# Mutating an antibody Fv against a Galerina marginata protein

The target is a ricin B lectin domain-containing protein from Galerina marginata: MSLAPGIYLIRNRKTGFYIVPNNKTSSGDLVTTIKIGDQVPKEAKLTVSVDRTGVYTIESDSNLSVADSGKTDKNGKRYLEWQEGDYQWSIKAASTGLWNIKLVNDPKFAADNFTIGRNVILVENGDASETRWEFVSSG

The starting antibody Fv is: VH: DVQLQESGPSLVKPSQTLSLTCSVTGDSVSRISASWIRKFPGNRLEYMGYVNYLGDIFYNPSLKSRISITRDTSKNQYYLDLNSVTTEDTATYYCANGKLIYWGQGTLVTVSA VL: DIVLTQSPATLSVTPGNSVSLSCRASQSVGPMLHWYQQKSHESPRLLIKAATLLQSGIPSRFSGSGSGTDFTLSINSVETEDFGMYFCQQSYGEDTTFGGGTKLEIK

The site spans target strands and loops, including acidic D51, E59 and D86, basic R52, and nonpolar P5 and I7. Binder residues are labelled VH or VL, and each chain is numbered sequentially. All structures and binding effects here come from computation, not measurement. Each trial mutates the incumbent, the best design so far.

## VL Y to D at position 92

Q: VL Y92 rests against target P5. What happens when aspartate replaces it?

A: The mutation is predicted to diminish binding sharply, and no reliable bound structure emerges. A charge may be poorly tolerated beside the nonpolar proline. The starting design stays.

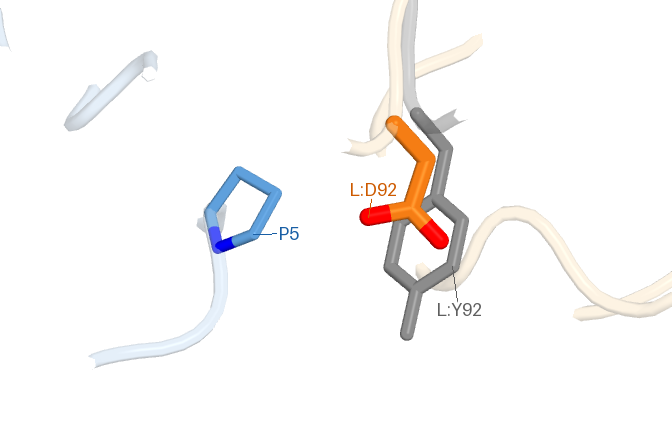
VL Y to D at position 92 beside target P5, with the old side chain gray, the new one orange and target residues blue. These views use one predicted model apiece and draw its polar contacts as dashes; the text goes by what most predictions agree on, which may be fewer bonds.

## VL A to N at position 50

Q: VL A50 lies against target I7. How does a larger, polar asparagine fare?

A: Predicted binding hardly changes, so alanine stays. Asparagine keeps the I7 contact and hydrogen-bonds to target T47, while VH L54 meets target V104 and VL L53 meets target D61. The cost of stripping water from the amide may offset these gains.

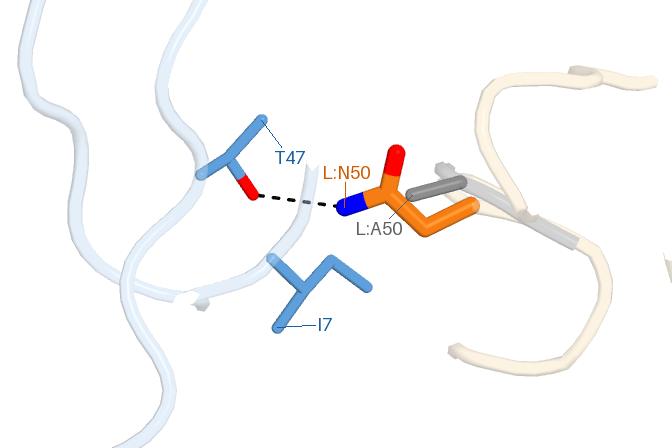
VL A to N at position 50, with target I7 and T47.

## VH K to S at position 99

Q: VH K99, in CDR-H3, hydrogen-bonds to target T57 and lies against T57 and E59. What does serine do here?

A: A large drop in binding is predicted, and the complex cannot be modelled with confidence. Serine probably lacks the reach and positive charge that suit this acidic patch. The incumbent stands.

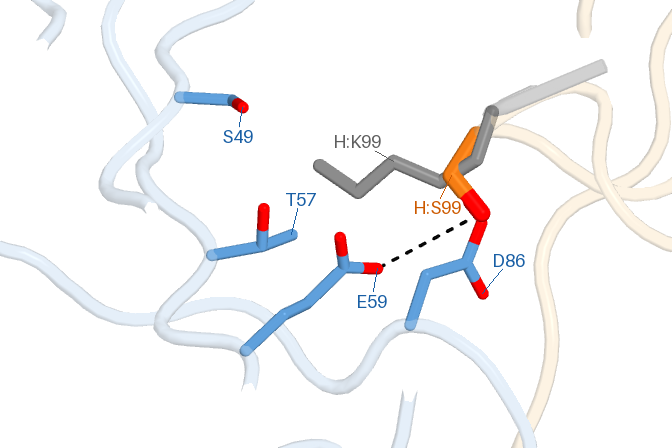
VH K to S at position 99, with target S49, T57, E59 and D86.

## VL K to L at position 49

Q: Framework residue VL K49 forms a salt bridge with target E59 and hydrogen-bonds to target N63 and the S60 backbone. What follows from leucine?

A: Leucine is predicted to diminish binding greatly and is rejected. The binder's placement becomes uncertain, plausibly because a hydrocarbon side chain can supply none of those polar bonds.

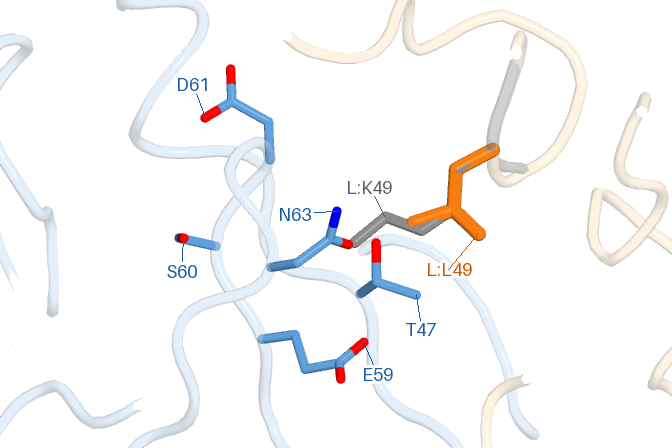
VL K to L at position 49, laid onto the earlier design's pose, with target T47, E59, S60, D61 and N63.

## VH Y to R at position 50

Q: VH Y50, in CDR-H2, only grazes target D51 and R52. How does arginine compare?

A: Predicted binding falls steeply, so tyrosine stays. There is no dependable structure to inspect, but repulsion from target R52 might outweigh any attraction to D51.

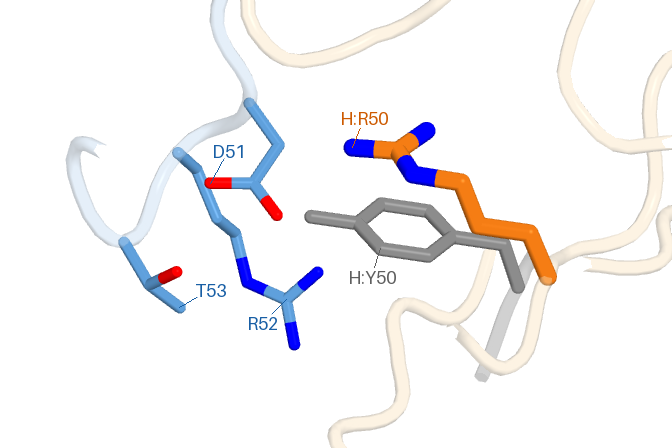
VH Y to R at position 50, with target D51, R52 and T53.

## VL Y to R at position 92

Q: VL Y92, in CDR-L3, still contacts target P5. What if it becomes a positively charged arginine?

A: This too is predicted to diminish binding severely, leaving no trustworthy complex, and is discarded. Charge of either sign seems unwelcome here, though losing the ring could also matter.

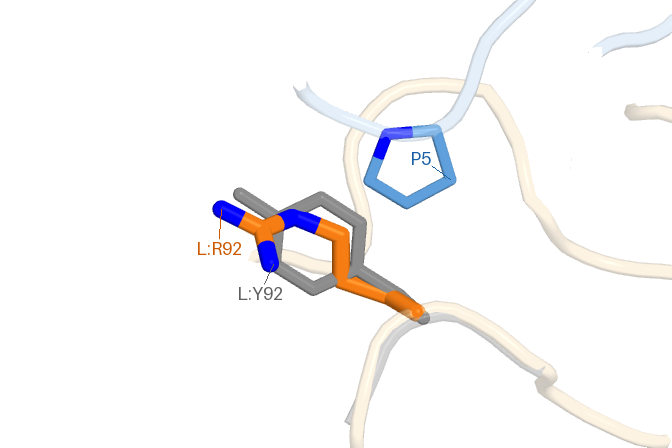
VL Y to R at position 92, with target P5.

## VH S to T at position 33

Q: VH S33, in CDR-H1, hydrogen-bonds through its backbone to target D86. What does threonine's extra methyl group do?

A: Binding is predicted to hold level, and serine remains. Threonine keeps the backbone bond and adds a hydrogen bond to target Q88. The backbones of VH D1 and VH R31 also bond to target E84 and D86, respectively. These added contacts do not explain the flat result.

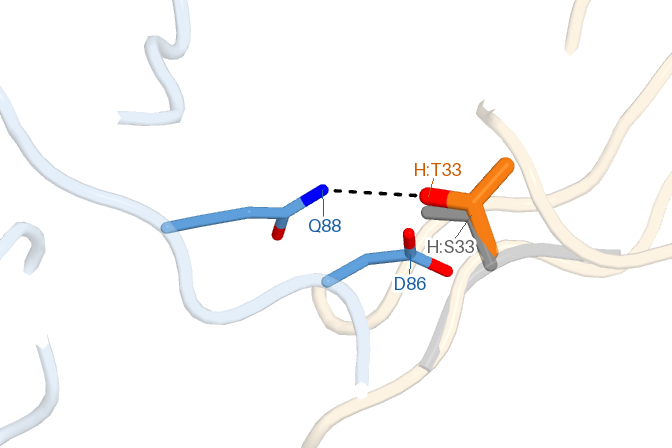
VH S to T at position 33, with target D86 and Q88.

## VH K to R at position 99

Q: VH K99 touches target T57 and E59, hydrogen-bonding to the former. What changes with arginine?

A: Arginine is predicted to boost binding, and this variant becomes the incumbent. VH R99 forms salt bridges with target E59 and D86 and hydrogen-bonds to the target backbone at N63, E84 and G85. Its broad guanidinium group probably joins more acceptors than lysine can, and serine offers far less still.

Elsewhere, VH R31 and VH N97 gain hydrogen bonds to target D86, VH G98 loses its own, and VH L54 meets target V104.

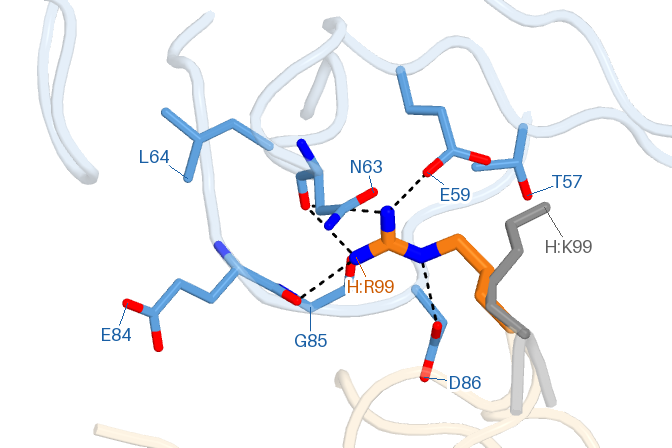
VH K to R at position 99, with target T57, E59, N63, E84, G85 and D86.

## VH D to G at position 56

Q: VH D56, in CDR-H2, sits against target T53. What comes of removing its side chain?

A: Glycine is predicted to boost binding and is carried forward. It scarcely reaches T53, but VH N52 now hydrogen-bonds to that residue, and VH G98 regains its backbone bond to target D86. Glycine may let the loop settle, or it may help by removing a negative charge from a largely acidic site.

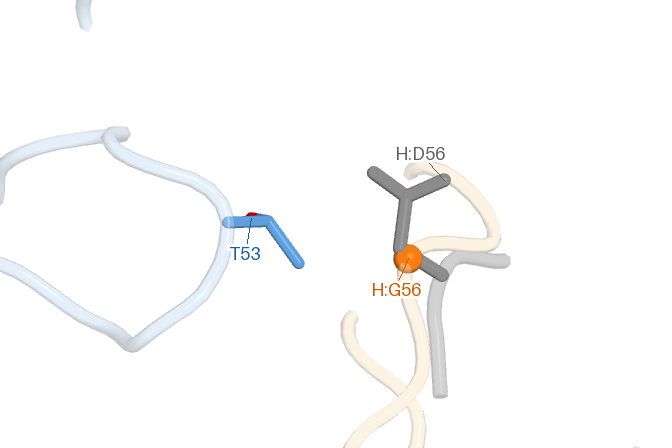
VH D to G at position 56, with target T53.

## VL L to I at position 53

Q: VL L53, in CDR-L2, just brushes target T47. Does its isomer behave differently?

A: A boost in binding is predicted, so isoleucine joins the incumbent. It settles against target D61, perhaps because branching nearer the backbone fits this surface better. Leucine also reaches D61 in the VL N50 variant without benefit, so the contact alone is an incomplete explanation.

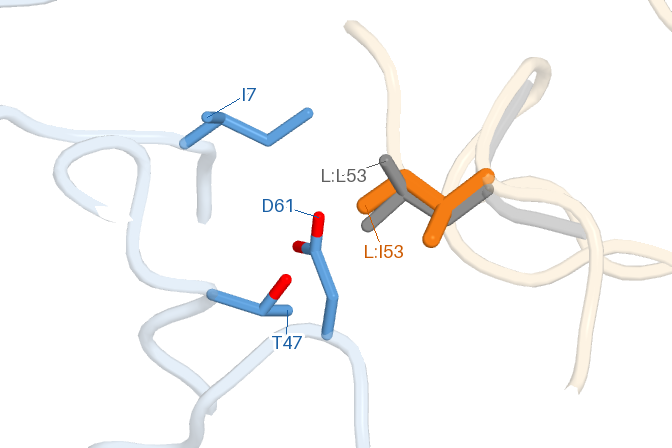
VL L to I at position 53, with target I7, T47 and D61.

## VH F to Y at position 58

Q: VH F58, in CDR-H2, leans on target R52. What does adding a hydroxyl do?

A: It leaves predicted binding about the same, and phenylalanine stays. Tyrosine makes the same contact, suggesting that the shared ring does the work.

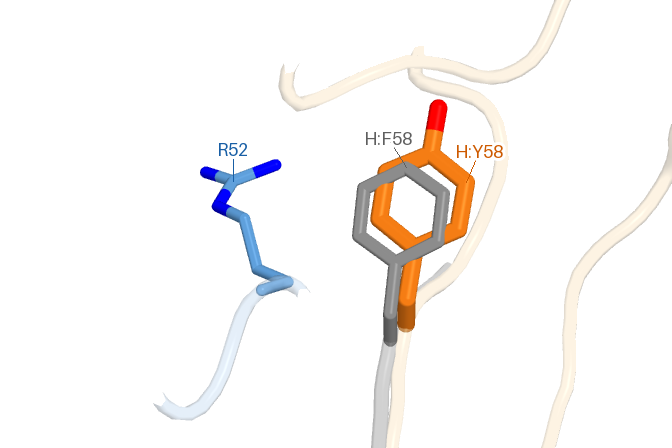
VH F to Y at position 58, with target R52.

## VL A to E at position 50

Q: In the incumbent, VL A50 of CDR-L2 only skims target I7 and T47. How does glutamate fare?

A: Glutamate is predicted to diminish binding markedly and is dropped. It contacts both residues and hydrogen-bonds to T47, but VL K49 loses its packing against target E59. Since neutral asparagine is tolerated in the earlier design, the likely trouble is a longer, charged side chain beside nonpolar I7 and near the acidic patch.

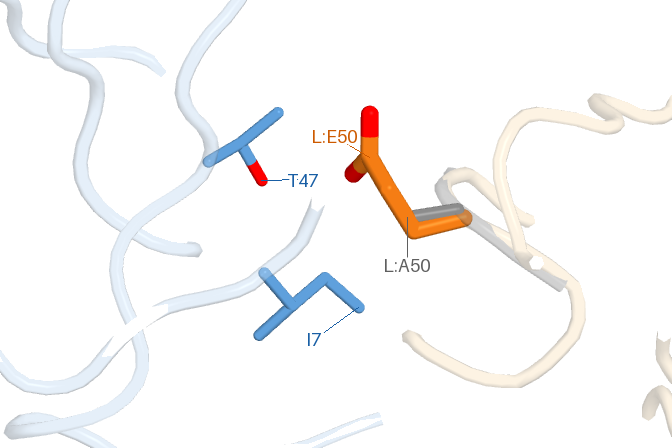
VL A to E at position 50, with target I7 and T47.

## VL Y to G at position 92

Q: VL Y92 lies against target P5. What happens with no side chain at all?

A: Little change in binding is predicted, and the incumbent keeps tyrosine. Glycine makes only faint contact with P5, so the ring appears dispensable. The losses with aspartate and arginine therefore probably reflect the added charge, although those trials use the starting design.

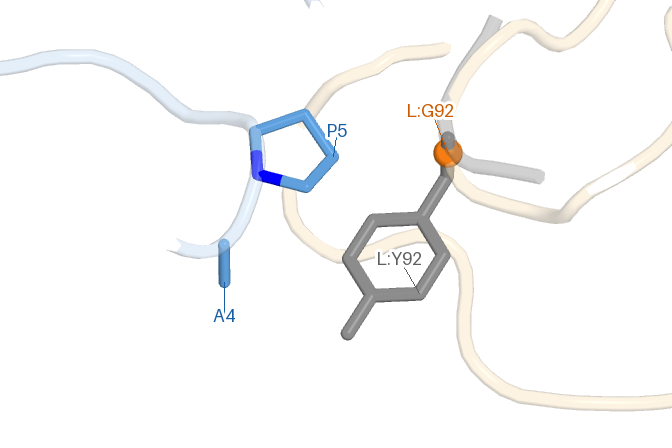
VL Y to G at position 92, with target A4 and P5.

## VH I to L at position 101

Q: VH I101, in CDR-H3, rests on target N63. What does leucine change?

A: Predicted binding is essentially unaffected, so isoleucine stays. Leucine also rests on N63, which suggests that either shape serves.

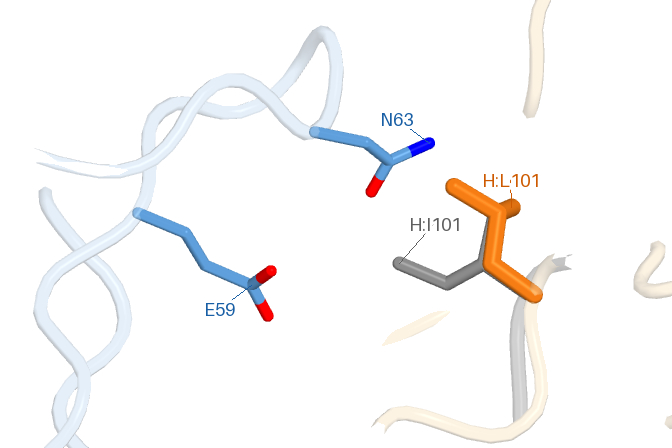
VH I to L at position 101, with target E59 and N63.

## The resulting design

The best design carries VH K to R at position 99, VH D to G at position 56 and VL L to I at position 53. Together they are predicted to boost binding greatly over the start, and the interface is modelled with confidence.

Its sequence is: VH: DVQLQESGPSLVKPSQTLSLTCSVTGDSVSRISASWIRKFPGNRLEYMGYVNYLGGIFYNPSLKSRISITRDTSKNQYYLDLNSVTTEDTATYYCANGRLIYWGQGTLVTVSA VL: DIVLTQSPATLSVTPGNSVSLSCRASQSVGPMLHWYQQKSHESPRLLIKAATILQSGIPSRFSGSGSGTDFTLSINSVETEDFGMYFCQQSYGEDTTFGGGTKLEIK

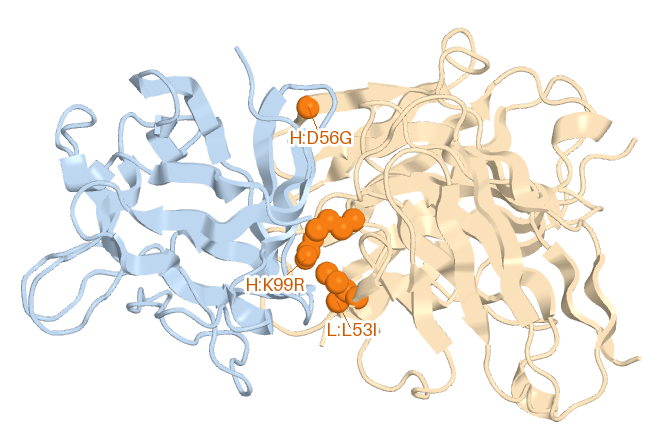
The whole final complex, with the target pale blue, the binder pale orange and side chains that differ from the start as orange spheres.

## What this target wants

The predictions favor long, positive hydrogen-bond donors facing the acidic patch: arginine at VH 99, bridging target E59 and D86, and lysine at VL 49, engaging target E59, S60 and N63. Around them, they favor glycine at VH 56, isoleucine at VL 53 and tyrosine over arginine at VH 50. In the model, VL E94 and VL D95 also form salt bridges with target R52, though no trial tests them.

There is latitude for serine or threonine at VH 33, phenylalanine or tyrosine at VH 58, and isoleucine or leucine at VH 101. The predictions argue against charge at VL 92, glutamate at VL 50, and losing the positive side chains at VH 99 or VL 49. Extra hydrogen bonds alone do not reliably boost predicted binding.